# Side-chain replacements in a minibinder against (3R)-hydroxymyristoyl-ACP dehydratase

This site on (3R)-hydroxymyristoyl-[acyl carrier protein] dehydratase from Vibrionales mixes aliphatic and aromatic side chains with histidines, charged groups and strand backbone. A binder must cover the nonpolar surface without stranding the polar groups that it buries.

Target sequence: MSTKRKPTVLASQVDGHSATLQLRVDHDLLDFSGHFTHFPLLPGVTQIDWAMFYGQTLLQCPAAFKGMEVIKFQEPILPDAQVTLSLVWDESKAKLQFSYTSSRDGERVSHSSGKMKLGASSD

Starting binder, 63 residues: DNFFFYFNFNAMLNMESLRVVLSIPDLLFAARETKDPEEKRRLYEKAQRLTREFKERMRREQQ

Here is the predicted structure of the unmutated complex.
């Protein structure tokens, strides 16, 4: 039984407060289990969790979630998809912007995007 | 070509509201594509219920 909850990172680049990751969304991720039986798709919450995780590990973002705005979900991410996660950390506003995109027949596909307010876990 | 679904919010959402909001597009995408009629109906009905709950929460928070 799979315990996998992270994608395969095919490549990543960090440039200042920005990161770009090429991900393979493996079909055996636990996140697909029961979501949904007749049409598996990557949960919206999982997309947020990964953006926060990579923001912490690649951009040194604070760990605590303080809120979120400007949320768009335009196209589901399906098992075995290859997607680009783009992250931009705005330290002055303490906001992490993310977007998930892919390419279909040479054209850009937008899956989701949003901004997260992050902070320290303690006061 | 494909239909798409999005939420665009200009208000800061806490984690509890976020969990509700993020479930709605997931359910709608799945309901659109699922061929099993009982599952399709169940997914749409859940998405409709969560949409009503979210709108009511946002309305109360404006008071």
């Amino acid at each position: 039984m799979s315990t996998k909850r992270k994608p395969t990172v095919l490549a990543s680049q960090v440039d200042g407060h920005s990161a770009t990751l090429q991900l393979r969304v493996d079909h055996d991720l636990l996140d697909f289990s029961g979501h949904f039986t007749h049409f598996p798709l990557l949960p919206g919450v999982t997309q947020i969790d990964w953006a926060m995780f990579y923001g912490q590990t690649l951009l040194q973002c604070p760990a605590a979630f303080k809120g979120m705005e400007v949320i768009k979900f335009q196209e589901p991410i399906l098992p075995d998809a290859q997607v680009t996660l783009s992250l931009v950390w705005d330290e002055s506003k303490a906001k992490l912007q993310f977007s998930y995109t892919s390419s279909r027949d040479g054209e850009r596909v937008s899956h989701s995007s949003g901004k997260m307010k992050l902070g320290a876990s303690s006061d | 070509d494909n239909f798409f679904f999005y939420f665009n919010f200009n208000a800061m959402l806490n984690m509890e509201s976020l969990r509700v909001v993020l479930s709605i597009p997931d359910l709608l995408f799945a309901a659109r594509e699922t061929k099993d009629p009982e599952e399709k109906r169940r997914l749409y009905e859940k998405a409709q219920r969560l949409t009503r709950e979210f709108k009511e929460r946002m309305r109360r928070e404006q008071q």

All structures and binding changes were computed, not measured. Each mutant was made from the best design so far and compared with it, and only improvements were carried forward.

## 1. Binder positions 4 and 30

Replacing phenylalanine 4 with tyrosine and alanine 30 with serine was predicted to leave binding as it was. Tyr4 still lay against target Gln74. Ser30 stayed on target Phe36 and added a hydrogen bond to the target's Phe39 backbone, without evident benefit.

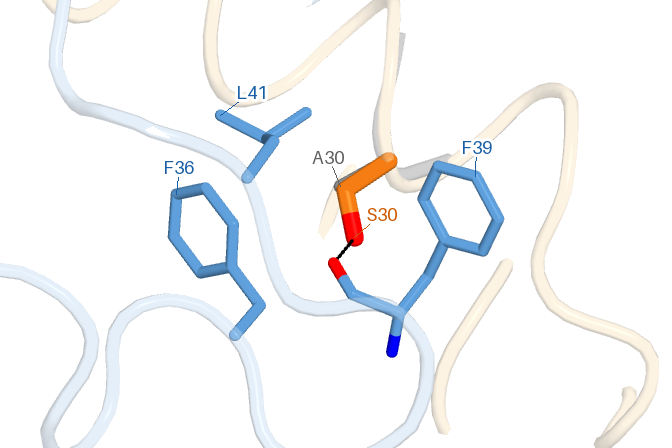
Alanine 30 to serine near target Phe36, Phe39 and Leu41, with the old side chain gray, the new one orange and target residues blue. Throughout, dashed lines are the polar contacts of just the one model drawn; a bond that most other predictions lack is treated as absent in the text.

## 2. Binder positions 18 and 26

Introducing leucine 18 to arginine and aspartate 26 to serine sharply lowered predicted binding. No reliable pose emerged. Leu18 had covered target Phe65 and Met68, a poor setting for a charge, while Asp26 had hydrogen-bonded to target His35 and the Gly44 backbone. Either loss could have been responsible.

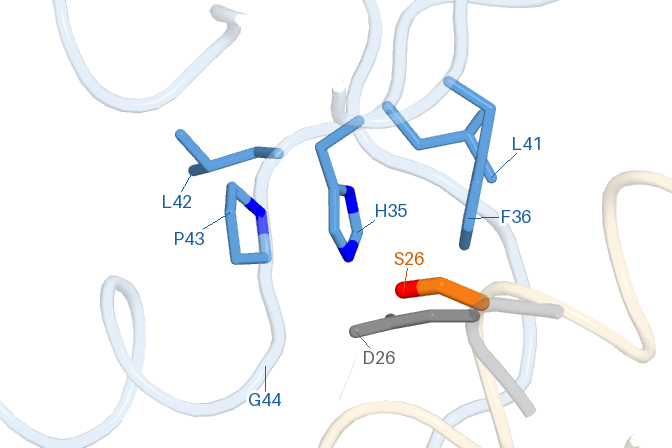
Aspartate 26 to serine near target His35, Phe36 and Gly44.

## 3. Binder positions 6 and 8

With tyrosine 6 to glutamate and asparagine 8 to glutamate installed, the modelled binder proved equivalent. Both glutamates met target Lys72, a complementary charge, but position 6 lost contact with target Phe73.

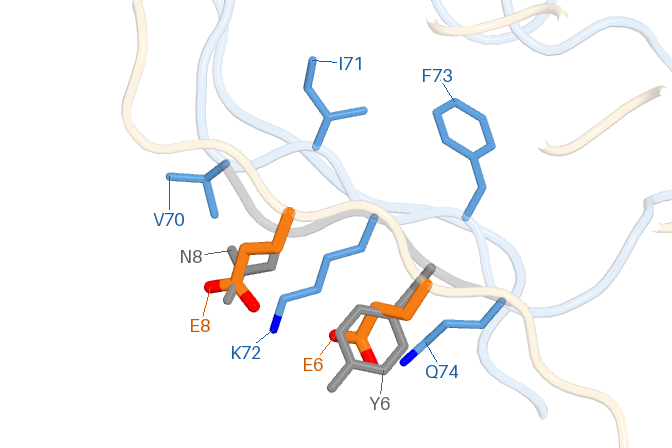
Tyrosine 6 and asparagine 8 to glutamate near target Lys72 and Phe73.

## 4. Binder position 8

Asparagine 8 to glutamate alone left predicted binding unchanged. Asn8 had grazed target Val70, whereas Glu8 reached target Lys72. That pairing apparently offered little, and the similar result in mutant 3 suggested that Tyr6 was dispensable.

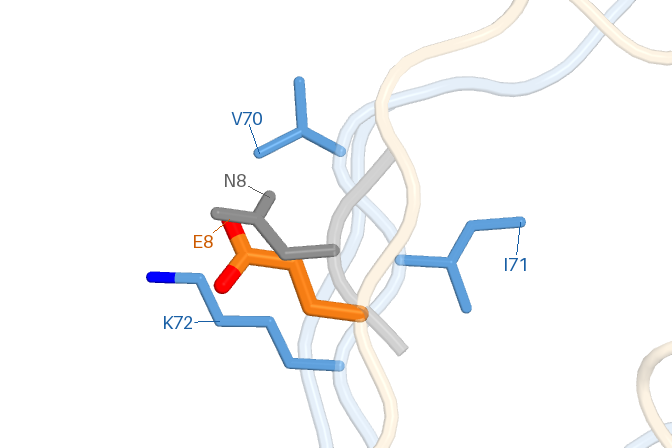
Asparagine 8 to glutamate near target Val70 and Lys72.

## 5. Binder position 22

Introducing leucine 22 to alanine raised predicted binding. Leu22 had touched target Gly44, Val45, Ile48 and Phe73, of which alanine retained only Phe73. However, binder Phe7, Phe9 and Leu18 gained contacts with target Ile71, Glu69 and Ile48, respectively. The smaller side chain may have let the binder settle closer. This mutant became the best design so far.

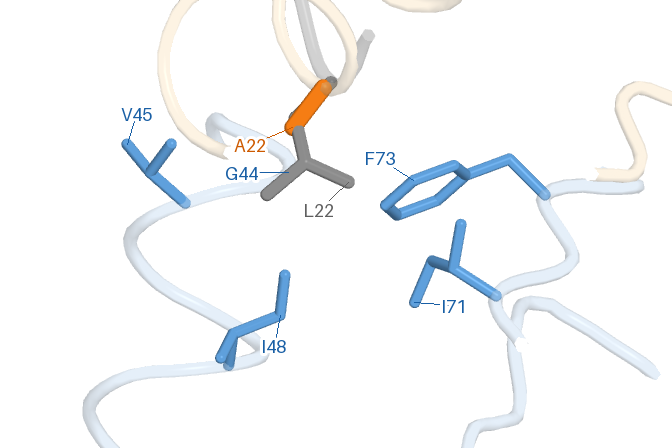
Leucine 22 to alanine near target Gly44, Val45, Ile48 and Phe73.

## 6. Binder position 39

With glutamate 39 to lysine installed, the binder was expected to perform about equally. Lys39 only brushed target His38, against which the glutamate had rested, and binder Thr34 also lost that histidine. These contacts seemed to matter little.

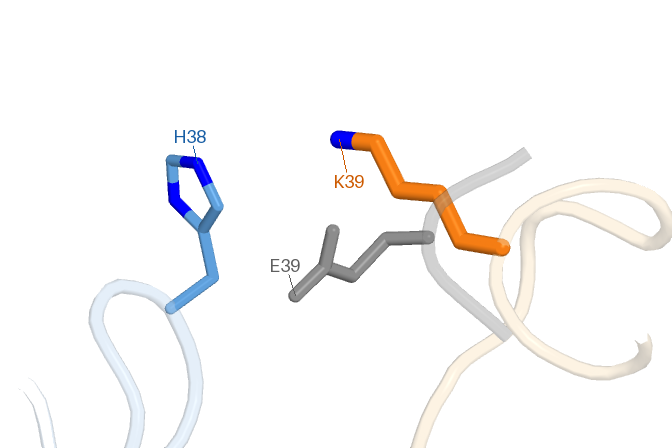
Glutamate 39 to lysine near target His38.

## 7. Binder position 13

Leucine 13 to phenylalanine had little effect on computed binding. A backbone hydrogen bond to target Met68 gave way to glancing contacts along target Phe65 to Met68. Binder Met12 lost target Gly67 and Lys117, while binder Ala22 gained target Val45, perhaps in compensation.

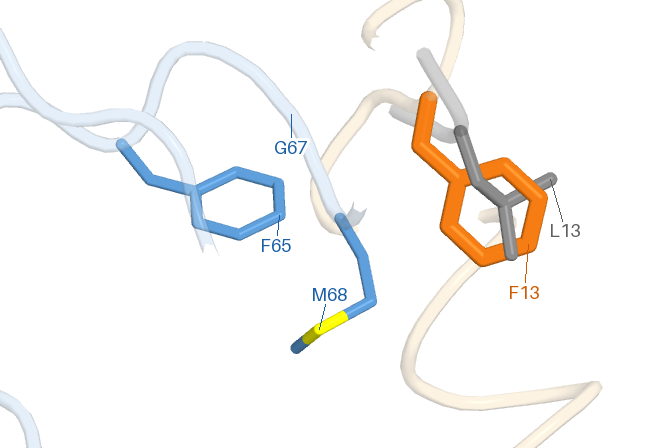
Leucine 13 to phenylalanine near target Phe65, Gly67 and Met68.

## 8. Binder positions 6 and 29

Introducing tyrosine 6 to arginine and phenylalanine 29 to asparagine raised predicted binding. Position 6 moved from target Lys72 to Gln74. Phe29 had spanned target Phe73 to Pro76, whereas Asn29 touched only Pro76. Binder Phe4 now lay on target Glu75 and Pro76, possibly using the vacated space, and binder Phe7 formed a backbone hydrogen bond with target Phe73. These gains apparently outweighed losses that included the hydrogen bond from binder Asp26 to target His35. Both replacements were kept, their separate contributions unresolved.

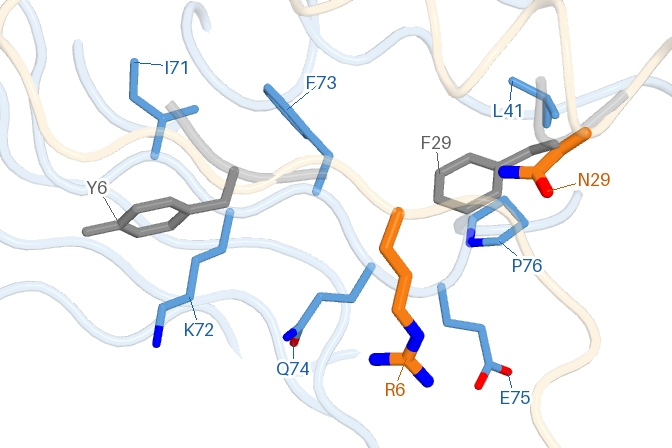
Phenylalanine 29 to asparagine and tyrosine 6 to arginine along target Lys72 to Pro76.

## 9. Binder positions 15, 17, 18 and 62

With methionine 15 to tryptophan, serine 17 to aspartate, leucine 18 to valine and glutamine 62 to alanine installed, the modelled binder proved superior. Met15 had reached only target Phe65, but Trp15 also covered Val45 and Ile48. Val18 kept target Met68 while relinquishing Ile48, Phe65 and Ile71. Positions 17 and 62 had no persistent target contact before or after. A large ring beside a smaller neighbour plausibly fitted this nonpolar patch better, although no replacement was isolated. All four were carried forward.

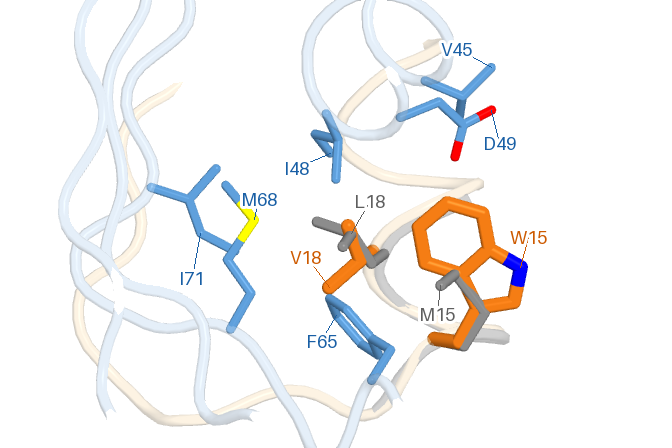
Leucine 18 to valine and methionine 15 to tryptophan near target Val45, Ile48, Phe65 and Met68.

## 10. Binder positions 11 and 27

Alanine 11 to asparagine with leucine 27 to glutamine weakened predicted binding. Position 11 remained marginal, and Gln27 still met target Phe36, though an amide probably suited that ring less well. Binder Phe7 and Phe9 also lost backbone hydrogen bonds to target Phe73 and Val70, suggesting looser strand pairing.

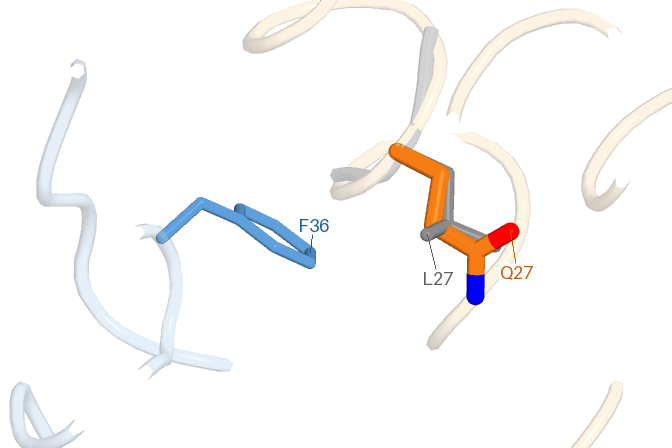
Leucine 27 to glutamine near target Phe36.

## 11. Binder positions 4 and 19

Introducing phenylalanine 4 to histidine and arginine 19 to valine lowered computed binding. The more polar His4 left target Glu75 and Pro76 and only skimmed Gln74. Val19 preserved the contact with target Val45, but binder Asn10 lost its backbone hydrogen bond to target Val70. Either replacement could have contributed.

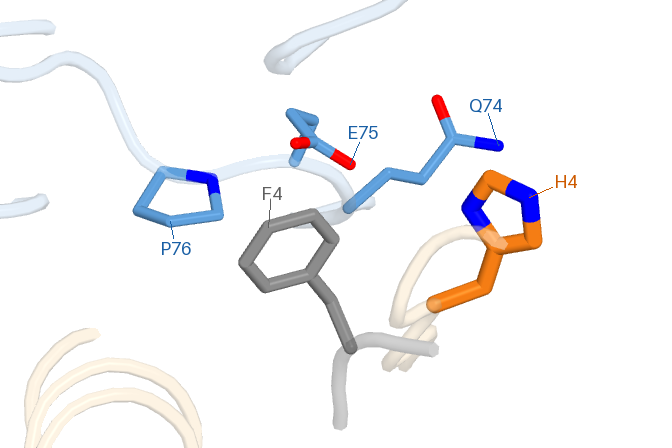
Phenylalanine 4 to histidine near target Gln74, Glu75 and Pro76.

## 12. Binder position 21

With valine 21 to isoleucine installed, the modelled binder proved inferior. Both side chains scarcely reached target Ile71, so local contacts did not explain the result. Farther away, binder Phe4 and Arg6 lost their hold on target Gln74 to Pro76, although binder Asp26 regained its hydrogen bond to target His35.

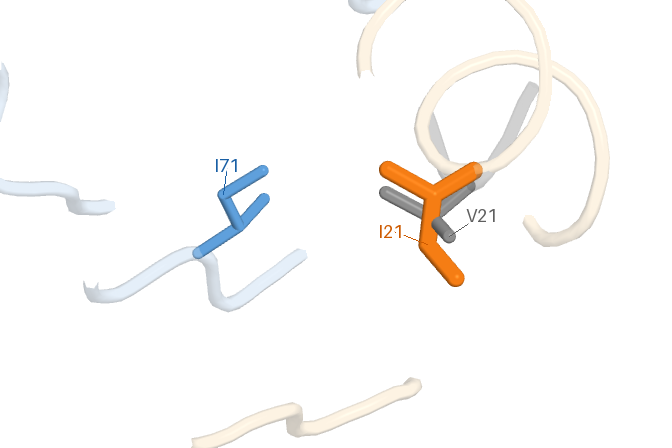
Valine 21 to isoleucine near target Ile71.

## 13. Binder position 26

Aspartate 26 to arginine greatly weakened predicted binding. The complex could no longer be modelled with confidence. Asp26 had nestled among target His35, Phe36, Leu41 and Pro43 while hydrogen-bonding to the Gly44 backbone. A short carboxylate can accept a bond from a backbone amide, a role that a long cation presumably could not fill.

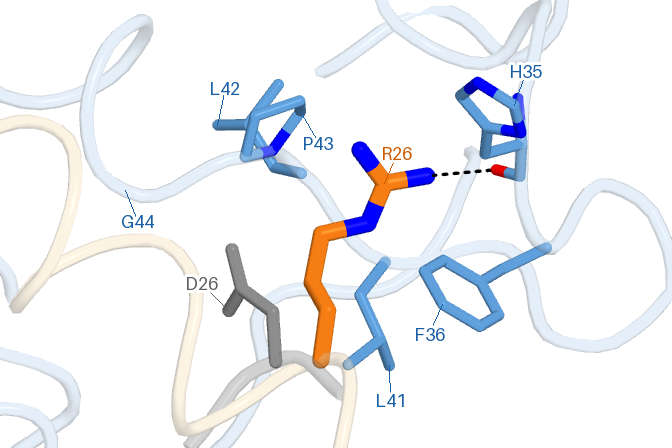
Aspartate 26 to arginine near target His35, Phe36, Leu41, Pro43 and Gly44.

## 14. Binder positions 13 and 39

Introducing leucine 13 to tyrosine and glutamate 39 to aspartate lowered predicted binding. Asp39 kept target His38, but Tyr13 lost target Ile71 and the backbone hydrogen bond to Met68. Binder Phe4 and Arg6 again lost their contacts. Since phenylalanine had been tolerated at position 13 in an earlier design, ring size alone was an insufficient explanation.

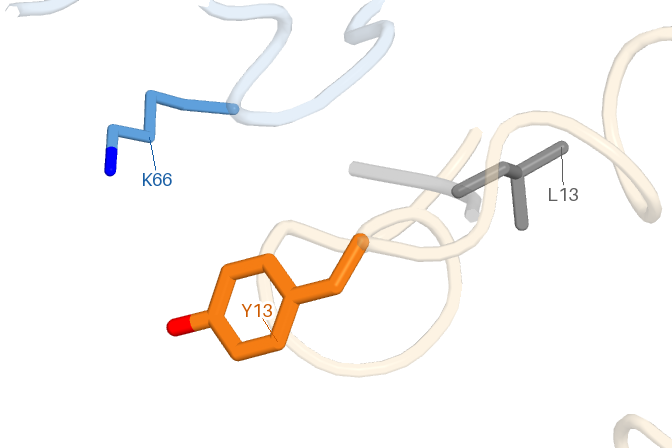
Leucine 13 to tyrosine near target Lys66, with the old binder laid onto the new pose.

## 15. Binder position 6

With arginine 6 to asparagine installed, the binder was predicted to be inferior. Position 6 returned from target Gln74 to Lys72, binder Phe4 left target Pro76, and backbone hydrogen bonds to target Phe73 and Val70 disappeared. Arginine's reach may have helped to align the strands in this design.

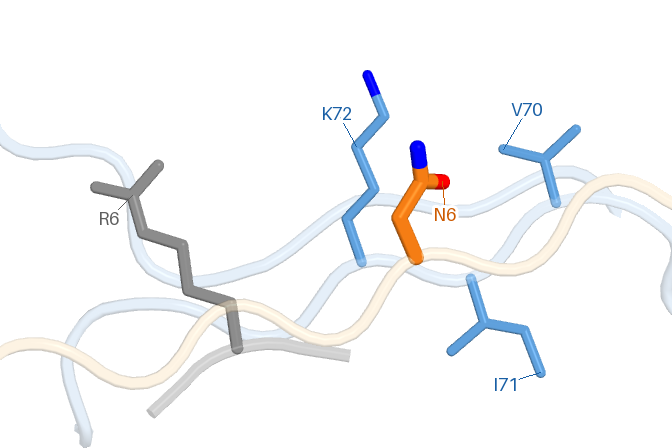
Arginine 6 to asparagine near target Val70, Ile71 and Lys72, with the old binder laid onto the new pose.

## 16. Binder position 43

Leucine 43 to tyrosine left computed binding about the same. Both side chains rested on target Phe36. Binder Asp36 and Glu39 lost target His38, again suggesting that this histidine contributed little.

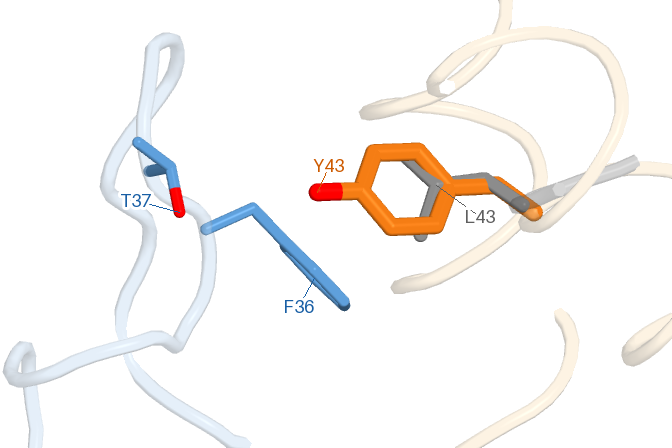
Leucine 43 to tyrosine near target Phe36 and Thr37.

## 17. Binder positions 22 and 26

Introducing alanine 22 to leucine and aspartate 26 to tryptophan severely lowered predicted binding. No dependable pose remained. Leucine restored bulk where alanine had met target Gly44 and Phe73, and tryptophan removed the carboxylate. Because the starting design had accommodated Leu22, position 26 was the likelier cause.

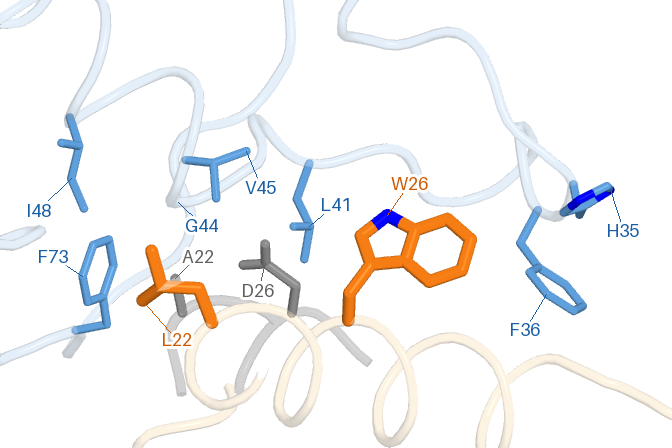
Aspartate 26 to tryptophan and alanine 22 to leucine near target His35, Phe36, Gly44 and Phe73.

## What the target wants from a binder

Mutant 9, which inherited the replacements of mutants 5 and 8, was the best overall. It had a confidently modelled interface and was predicted to bind far better than the starting design.

Final binder: DNFFFRFNFNAMLNWEDVRVVASIPDLLNAARETKDPEEKRRLYEKAQRLTREFKERMRREAQ

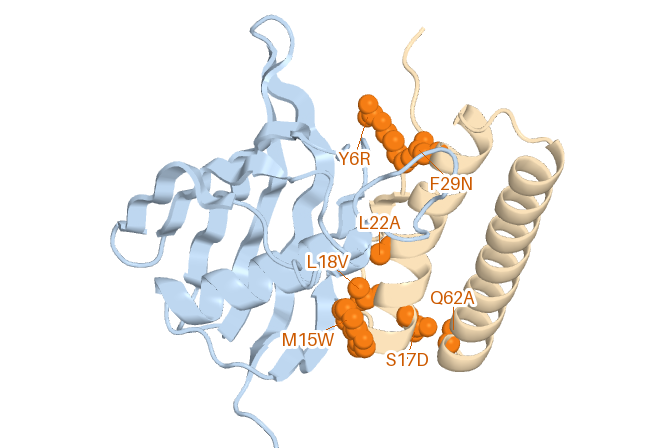
The final complex, with the target pale blue, the binder pale orange and side chains that differ from the start shown as orange spheres.

The predictions favored aspartate at binder position 26, hydrogen-bonded to the target's Gly44 backbone; every mutant lacking it fared far worse. They also favored a small side chain at position 22, facing target Gly44 and Phe73. As part of a combination, they favored tryptophan at 15 and valine at 18 over the nonpolar patch of target Val45, Ile48, Phe65 and Met68.

Along the target's strand, the preferred arrangement paired binder residues 7, 9, 10 and 13 with the backbone between target Met68 and Phe73. Binder Arg6 met target Gln74, while binder Phe4 and the compact Asn29 shared target Pro76.

The predictions argued against adding bulk at binder positions 21 and 22, shortening Arg6 to asparagine, or disturbing the strand pairing. Less certainly, they disfavored polar replacements of binder Phe4, Leu18 and Leu27. Changes around target His38 and added negative charge near target Lys72 brought no predicted gain.